Substitutions in an antibody Fv against MraZ

The target is the transcriptional regulator MraZ from an unclassified Lachnospiraceae bacterium, possibly a single domain of it: MALSMFGEYFHNVDAKGRLSVPAKFRDILGSVVVISIDPDGCLRIYSSEKWDEVITRMAETIPTSTPKGRKLFRYFTSKASTCELDSQGRIIIPPSLRQHAGITKEVVVVGSGEKAEVWDKKRYEEMFADMEEDSVVSDLIEEYGLNF

The starting design is an antibody Fv: VH: EVQLVESGAEVKKPGASVKVSCKASGYTFDEYFIHWVRQAPGQRLEWMGWILPGYDATKYSQKFQDRVTITRDTSASTAYMELSSLRSEDTAIYYCAREGRSKKKKGKPSKPLGLAYWGQGTLVTVSS VL: QSALTQPASVSGSPGQSITISCTGTSSDLGRYYSVSWFQQHPGKAPKLMLYDDSKRPSGVSSRFSGSKSGNTASLTISGLQAEDEADYYCSSRLVQFMSVFGGGTKLTVL

Modelled complex:
């Protein structure tokens, strides 16, 4: 049975930039993770194996013949950081990545199947606030033809 | 047939720089990582860094990151490793190597098959 | 750069089996990191003998086998032959395509 990361976990980032990785995610992610940027303004946490697959897929998909393709690949690879979990299951989020995600103190760590996401709590709440309005979720379910 | 051919042996003085070349043939140079690995006499192999030539993307070992620069010339299918501020302990054989990859399947990334291809090695001697 | 730990030397007689260990930490060897093994004869470049813990490249004898348990990988050579006398290195394939090597093991065939 494949293990996947799900759920919301409300945590704090301390003054040194340390974030506790949810215990349920640690066995999936391993002791050394890759933290990368997300265009939606959060951070992504990958296991070593998943990051390898992501980068390999990018390298086999993005054309090398164009400056735009080369720039995109370098952007994602240069913005990724390798982080070790300490004995208490914490990682230190580099300052540049905290700035990208607008992270100051309160965060939500969200399981997204094969990766974890780290959101500034206020950004997370603002990003998804409208999903709880009347009929928004049911309209989207119908729009995409989902059968729950 | 995949081949990696390195430049000839070099003798350098402390404080100088050396630039070793690795000419690749038998495959599409841009698509595969080229790694640099060194071996001092009687010592273990040490990974120095890699380049993905098509993207000019690099990664360096923490030990070497302040002194190593890996570059390439895609028109010549050649990678380069330059090590600056040489010391006597930099005397070593410098290898380039390429990882093997499985055949591509639609929608699936290729799988790594290990560092299967190696250059013949370049001896760099640093002496006063 | 951290090194993986290997015994400095091992020896065996023709026809015997020997095992070379390679030990790391949870940060550089174990469940999440693929291990390769290399054979190196004097004056030659390393030759890949095993990758992905236990898989053999085409042309490598089935006398060479590999395993991994916890933070320790093992190379086993069965039916030792004189030409197996060489240095053997493990390596671990780390995040972002980085690598780390073991200190090497000299195999002597008596």
């Amino acid at each position: 049975m494949a293990l996947s990361m799900f759920g919301e976990y409300f945590h704090n980032v301390d003054a040194k930039g340390r974030l506790s990785v949810p215990a349920k995610f640690r066995d999936i992610l391993g002791s050394v993770v890759v933290i990368s940027i997300d265009p939606d303004g959060c951070l992504r946490i990958y296991s070593s194996e998943k990051w390898d697959e992501v980068i390999t897929r990018m390298a086999e998909t993005i054309p090398t013949s164009t400056p735009k393709g080369r720039k995109l690949f370098r952007y994602f690879t240069s913005k990724a950081s390798t982080c070790e979990l300490d004995s208490q299951g914490r990682i230190i989020i580099p300052p540049s990545l905290r700035q990208h995600a607008g992270i100051t103190k309160e965060v939500v760590v969200v399981g997204s199947g094969e990766k974890a996401e780290v959101w500034d709590k206020k950004r997370y709440e603002e990003m998804f606030a409208d999903m709880e309005e009347d009929s928004v979720v049911s309209d989207l379910i119908e729009e995409y033809g989902l059968n729950f | 047939e995949v081949q990696l051919v390195e430049s000839g042996a070099e003798v350098k003085k402390p404080g100088a720089s050396v630039k070793v070349s690795c000419k690749a043939s038998g495959y599409t140079f841009d698509e595969y990582f080229i790694h640099w690995v060194r071996q001092a006499p009687g010592q273990r192999l040490e990974w120095m860094g890699w380049i993905l030539p098509g993207y000019d993307a690099t990664k360096y070992s923490q030990k070497f990151q302040d002194r190593v620069t890996i570059t390439r010339d895609t028109s010549a299918s050649t990678a380069y490793m330059e090590l600056s501020s040489l010391r006597s302990e930099d005397t070593a054989i410098y290898y380039c190597a390429r990882e093997g990859r499985s055949k591509k399947k639609k929608g699936k990334p290729s799988k790594p098959l290990g560092l299967a291809y190696w250059g013949q090695g370049t001896l760099v001697t640093v002496s006063s | 750069q951290s090194a993986l730990t290997q015994p400095a030397s091992v020896s065996g007689s023709p026809g015997q089996s020997i095992t070379i260990s390679c030990t790391g930490t949870s940060s550089d060897l174990g469940r999440y990191y693929s291990v390769s093994w290399f054979q190196q004869h004097p004056g030659k470049a390393p030759k890949l003998m095993l990758y992905d813990d236990s898989k053999r490249p085409s042309g490598v004898s089935s006398r060479f086998s590999g395993s991994k348990s916890g933070n320790t990988a093992s190379l086993t050579i069965s039916g030792l032959q004189a030409e197996d006398e060489a240095d053997y290195y493990c390596s671990s394939r780390l995040v972002q395509f980085m690598s780390v090597f073991g200190g090497g093991t000299k195999l002597t065939v008596l």

All structures and binding outcomes here come from computation, not from experiment. H: and L: mark the binder's heavy and light chains, each numbered sequentially, and residues without a prefix belong to the target.

CDR-H2 gathers around Phe73, with H:Tyr55 reaching the loop residues Ile62 and Thr64. CDR-H3 lies along the helix bearing Glu53, Thr56, Arg57 and Glu60. CDR-L3 meets Asp52, Ile55 and nearby strands, while CDR-L1 touches Asp27, Gly30 and Ser31. Each candidate is made from and compared with the parent, the best design so far.

1. Q: L:Phe97 in CDR-L3 rests against Asp52 and Ile55. What does L:p.Phe97Tyr do? A: It is predicted to impair binding severely, and no reliable pose emerges. The added hydroxyl may lack room or a hydrogen-bond partner against the helix.

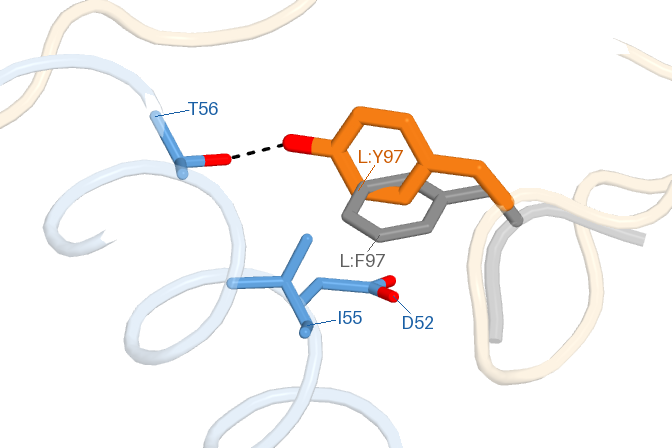
L:p.Phe97Tyr beside Asp52, Ile55 and Thr56, with the old side chain gray, the new one orange and target residues blue. The close-ups each come from a single predicted structure, whose polar contacts are dashed; the text goes by what most predictions agree on, which may be fewer bonds.

2. Q: H:Pro109 in CDR-H3 lies against Glu53, Thr56 and Arg57. How does H:p.Pro109Leu fare? A: This candidate is expected to be a stronger binder and becomes the parent. Leucine keeps those neighbors, and L:Ser27 gains a hydrogen bond to Glu84. The branched side chain may fit their nonpolar portions more snugly.

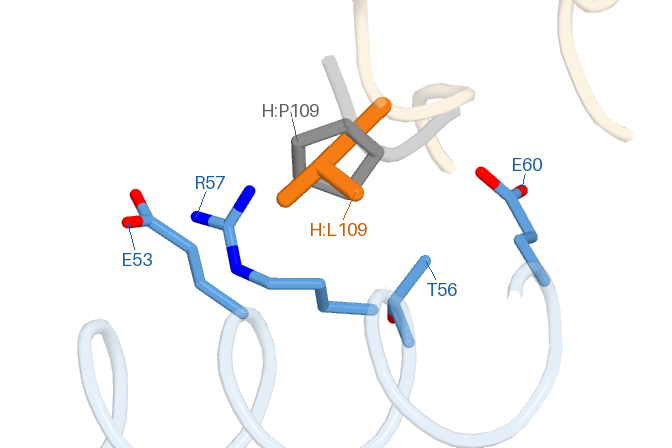
H:p.Pro109Leu with Glu53, Thr56, Arg57 and Glu60.

3. Q: H:Ser110 in CDR-H3 hydrogen-bonds to Glu60 through both backbone and side chain. What follows from H:p.Ser110Lys? A: The candidate is expected to be a much weaker binder, with no dependable placement. Although its charge complements Glu60, lysine probably cannot reproduce serine's short-range hydrogen bond.

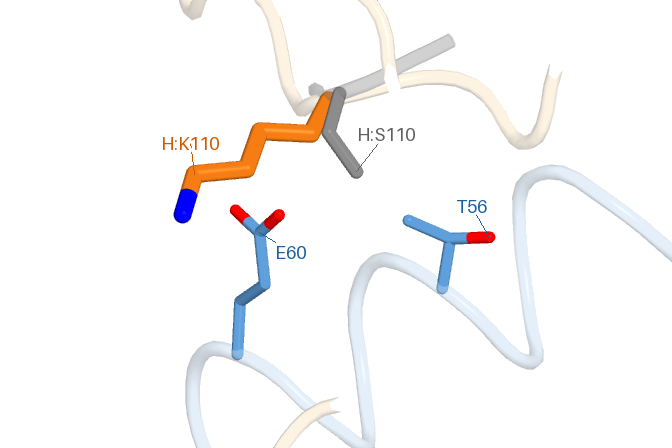
H:p.Ser110Lys with Thr56 and Glu60.

4. Q: H:Ala57 in CDR-H2 touches Phe73. What is the effect of H:p.Ala57Ile? A: It is predicted to impair binding greatly, leaving the pose uncertain. A methyl group may already fill the space beside the ring, so that isoleucine crowds it.

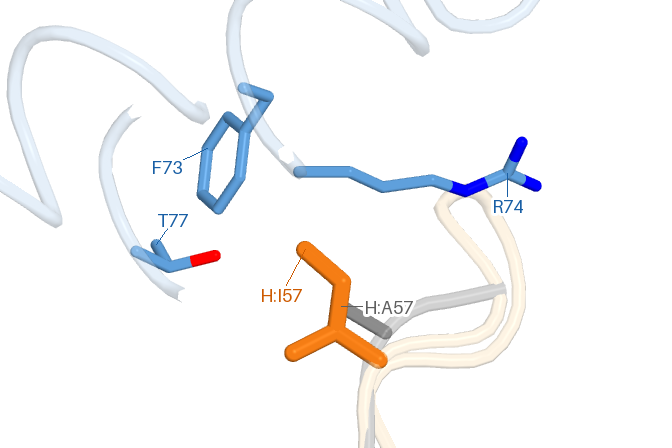
H:p.Ala57Ile with Phe73, Arg74 and Thr77.

5. Q: H:Tyr55 contacts Ala59, Ile62, Thr64, Arg70 and Phe73, hydrogen-bonding to the backbones of the first two and, through its own backbone, to Arg74. H:Leu109 lies on Glu53, Thr56 and Arg57. What about H:p.Tyr55Asp + H:p.Leu109Phe? A: A far weaker binder is expected, and no trustworthy pose is found. Putting a charge in place of a well-surrounded ring is plausibly costly, but either substitution could be responsible.

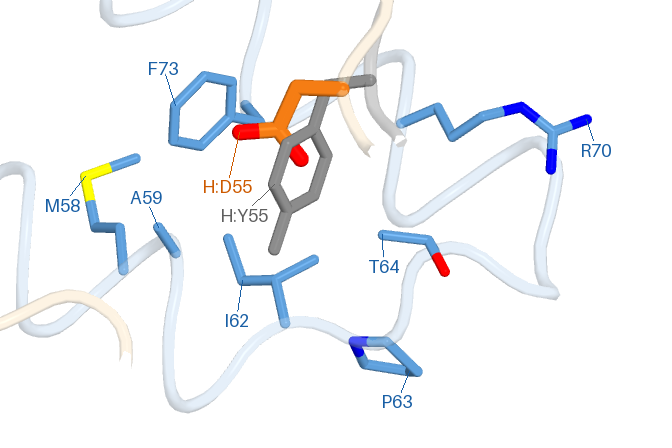
H:p.Tyr55Asp, laid onto the parent's pose, with Ala59, Ile62, Thr64, Arg70 and Phe73.

6. Q: H:Ser110 makes two hydrogen bonds to Glu60. How does H:p.Ser110Glu compare? A: It is predicted to impair binding sharply, and the complex cannot be placed reliably. Glutamate removes the hydroxyl donor and probably repels Glu60 as well.

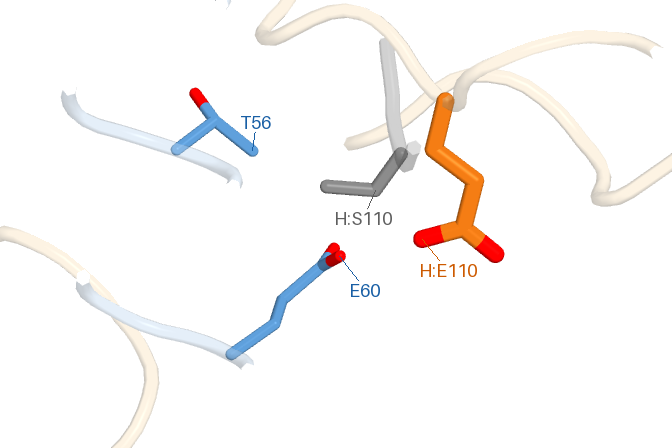
H:p.Ser110Glu with Thr56 and Glu60.

7. Q: With H:Ser110 still bonded to Glu60 in the parent, what does H:p.Ser110Gly do? A: This too is expected to be a much weaker binder, without a settled pose. Glycine adds neither bulk nor charge, which suggests that the hydroxyl itself matters, though a looser loop could contribute.

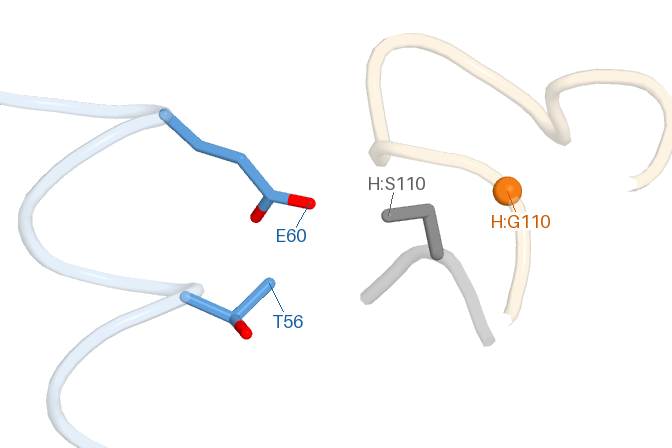
H:p.Ser110Gly with Thr56 and Glu60.

8. Q: L:Val95 in CDR-L3 nestles among Val32, Ser48 and Thr82. What comes of L:p.Val95Leu? A: The substitution is predicted to impair binding heavily, with no credible pose. Leucine reaches farther and branches later than valine, and may overfill this spot beside the strands.

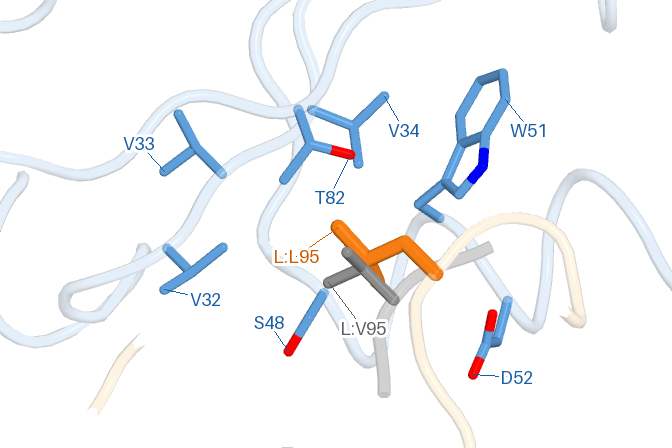
L:p.Val95Leu with Val32, Val34, Ser48 and Thr82.

9. Q: H:Leu109 covers Glu53, Thr56 and Arg57. How does H:p.Leu109Trp fare? A: The candidate is expected to be a far weaker binder, and its position on the target is unresolved. The broad, rigid indole is probably too large for this stretch of helix.

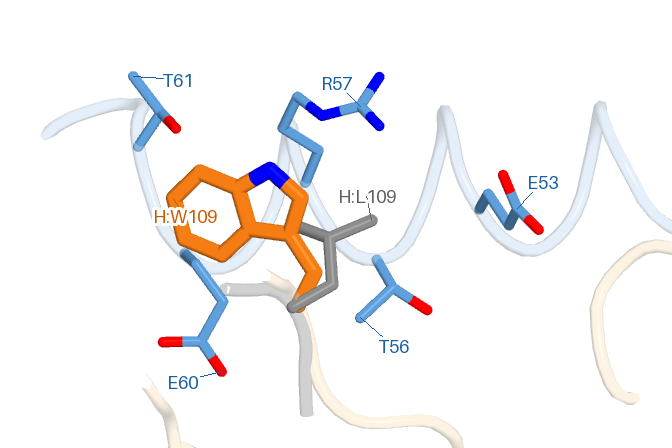
H:p.Leu109Trp with Glu53, Thr56, Arg57 and Glu60.

10. Q: H:Gly54 in CDR-H2 only grazes Thr64 and Arg70, while H:Leu109 meets Glu53, Thr56 and Arg57. What does H:p.Gly54Ala + H:p.Leu109Phe give? A: The pair is predicted to impair binding severely, yielding no reliable pose. Suspicion falls on H:Phe109, shared with candidate 5, but it is never tested alone, and alanine could strain CDR-H2.

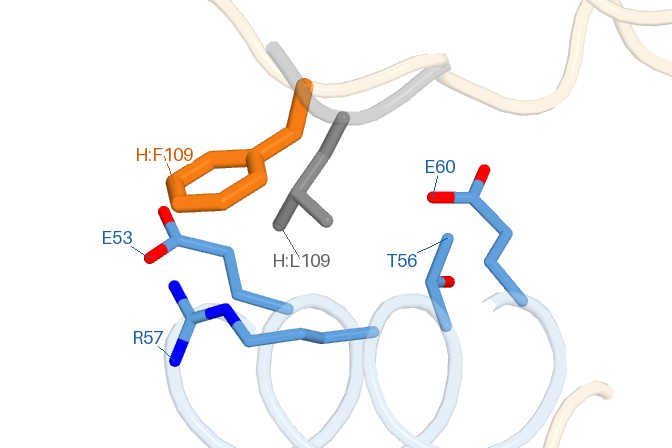
H:p.Leu109Phe with Glu53, Thr56, Arg57 and Glu60.

11. Q: H:Tyr55 sits among Ala59, Ile62, Thr64, Arg70 and Phe73, with hydrogen bonds involving Ala59, Ile62 and Arg74. What happens with H:p.Tyr55Phe? A: It is predicted to improve binding and is carried forward. The ring keeps its neighbors, the hydrogen bonds disappear, and L:Arg31 gains a salt bridge to Asp27. This pocket seems to value the ring, while the hydroxyl's bonds may not repay the cost of taking it out of water.

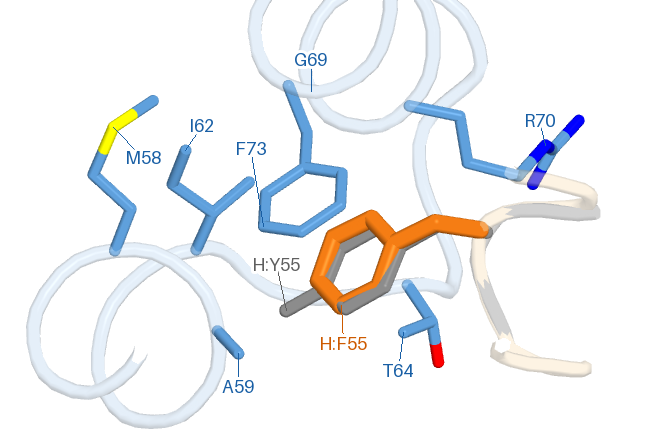
H:p.Tyr55Phe with Ala59, Ile62, Thr64, Arg70 and Phe73.

12. Q: L:Ser27 in CDR-L1 hydrogen-bonds to Glu84. What does L:p.Ser27Thr do? A: Predicted binding is about unchanged, so the parent stays. Threonine touches Val32 instead of bonding to Glu84, and the salt bridge from L:Arg31 to Asp27 is lost. The new nonpolar contact may roughly offset the polar losses.

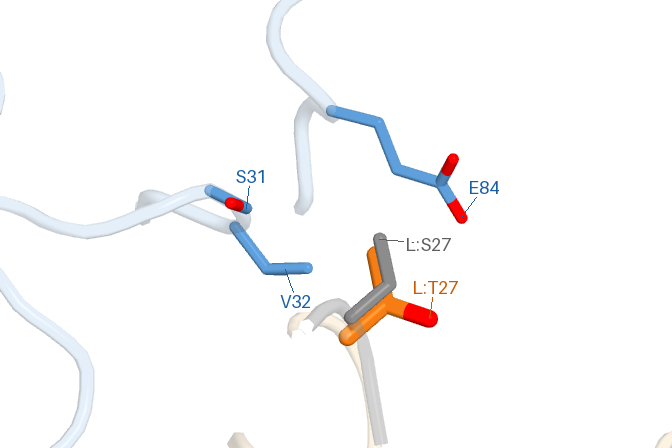
L:p.Ser27Thr with Ser31, Val32 and Glu84.

13. Q: H:Phe55 occupies the pocket between Ala59, Ile62, Thr64, Arg70 and Phe73, and L:Phe97 leans on Asp52 and Ile55. How does H:p.Phe55Ser + L:p.Phe97Met compare? A: Expect a much weaker binder, with no convincing pose. Serine would leave the pocket largely empty, and methionine lacks a flat, rigid face, but their effects cannot be separated.

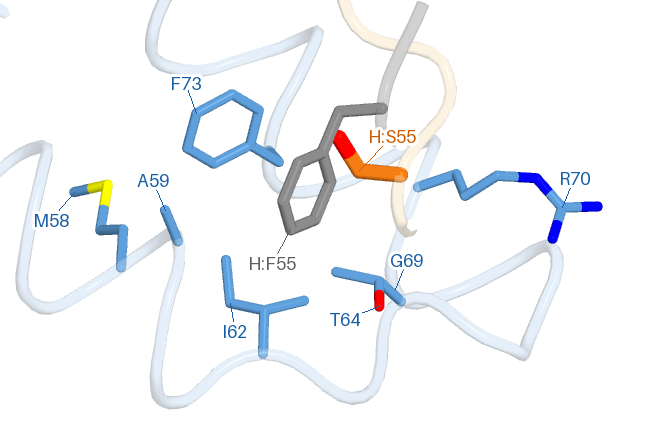
H:p.Phe55Ser with Ala59, Ile62, Thr64, Arg70 and Phe73.

14. Q: H:Ser110 hydrogen-bonds to Glu60, and L:Ser27 to Glu84. What follows from H:p.Ser110Tyr + L:p.Ser27Arg? A: Together they are predicted to impair binding greatly, and the pose is uncertain. Tyrosine's hydroxyl probably sits too far out to stand in for serine's, in keeping with the earlier losses at H:Ser110. The arginine's own effect remains unknown.

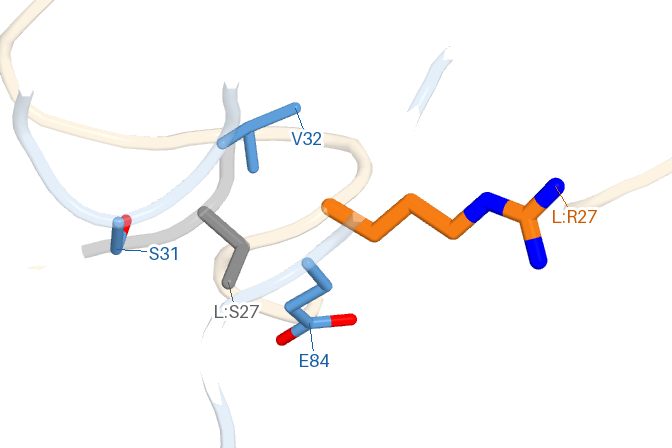
L:p.Ser27Arg with Ser31, Val32 and Glu84.

15. Q: H:Leu109 rests on Glu53, Thr56 and Arg57. What is the effect of H:p.Leu109Met? A: It is expected to give a far weaker binder. Methionine retains the same neighbors. Elsewhere, L:Ser26 gains a hydrogen bond to Ser31 and L:Tyr32 a contact with Leu29, while L:Arg31 loses its salt bridge. These shifts do not explain so large a drop, though methionine's flexibility may play a part.

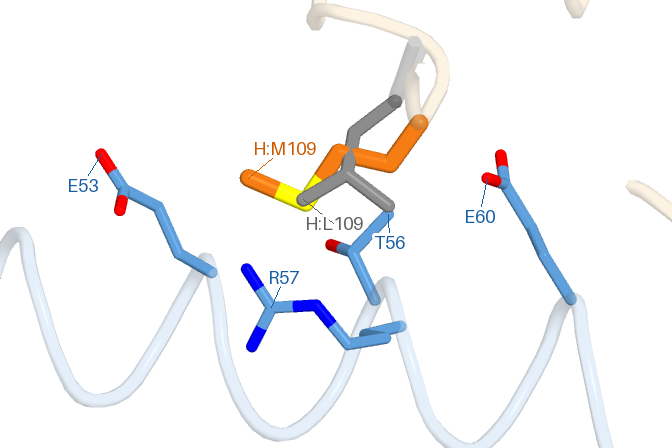
H:p.Leu109Met with Glu53, Thr56, Arg57 and Glu60.

16. Q: L:Val95 contacts Val32, Val34, Ser48 and Thr82, and L:Gln96 hydrogen-bonds to Thr82. What does L:p.Val95Thr + L:p.Gln96Gly give? A: The pair is predicted to improve binding and becomes the parent. L:Thr95 stays against Ser48 and Thr82, leaves the two valines and hydrogen-bonds to Ser48. L:Gly96 trades the Thr82 bond for one from its backbone to Asp52. Threonine offers a hydroxyl in valine's compact shape, and glycine may let the loop adjust, but neither can be credited alone.

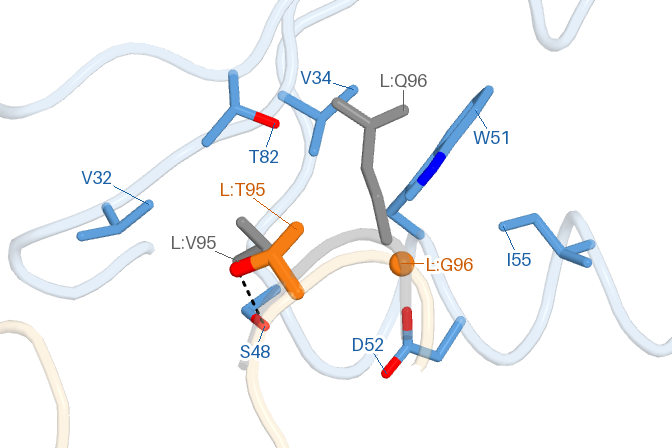
L:p.Val95Thr + L:p.Gln96Gly with Val32, Val34, Ser48, Asp52 and Thr82.

The best design overall carries H:p.Tyr55Phe + H:p.Pro109Leu + L:p.Val95Thr + L:p.Gln96Gly. It has a confidently modelled interface and is expected to be a much stronger binder than the starting design.

Its sequence is: VH: EVQLVESGAEVKKPGASVKVSCKASGYTFDEYFIHWVRQAPGQRLEWMGWILPGFDATKYSQKFQDRVTITRDTSASTAYMELSSLRSEDTAIYYCAREGRSKKKKGKLSKPLGLAYWGQGTLVTVSS VL: QSALTQPASVSGSPGQSITISCTGTSSDLGRYYSVSWFQQHPGKAPKLMLYDDSKRPSGVSSRFSGSKSGNTASLTISGLQAEDEADYYCSSRLTGFMSVFGGGTKLTVL

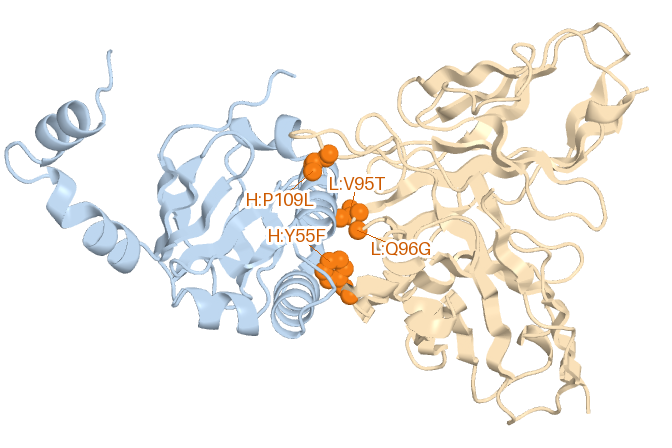
The whole final complex, with the target pale blue, the binder pale orange and side chains that differ from the start as orange spheres.

Against this face of MraZ, the predictions favor closely fitted side chains. In the heavy chain, that means H:Phe55 in the pocket between Ala59, Ile62, Thr64, Arg70 and Phe73, with small H:Ala57 beside Phe73. Along the helix, they favor branched, nonpolar H:Leu109 over Glu53, Thr56 and Arg57, and the short hydroxyl of H:Ser110 at Glu60. H:Leu52 on Phe73, H:Arg101 at Thr56 and H:Lys104 on Glu60 persist but are untested.

In the light chain, they favor the plain ring of L:Phe97 against Asp52 and Ile55, and compact L:Thr95 paired with L:Gly96 for hydrogen bonds to Ser48 and Asp52. CDR-L1 adds polar contacts with Asp27, Ser31 and Glu84, and L:Ser27 tolerates threonine.

The predictions argue against extra bulk at H:Ala57 or L:Val95, tryptophan or methionine at H:Leu109, and a hydroxyl on either H:Phe55 or L:Phe97. They also disfavor every tested replacement of H:Ser110, even one whose charge complements the target.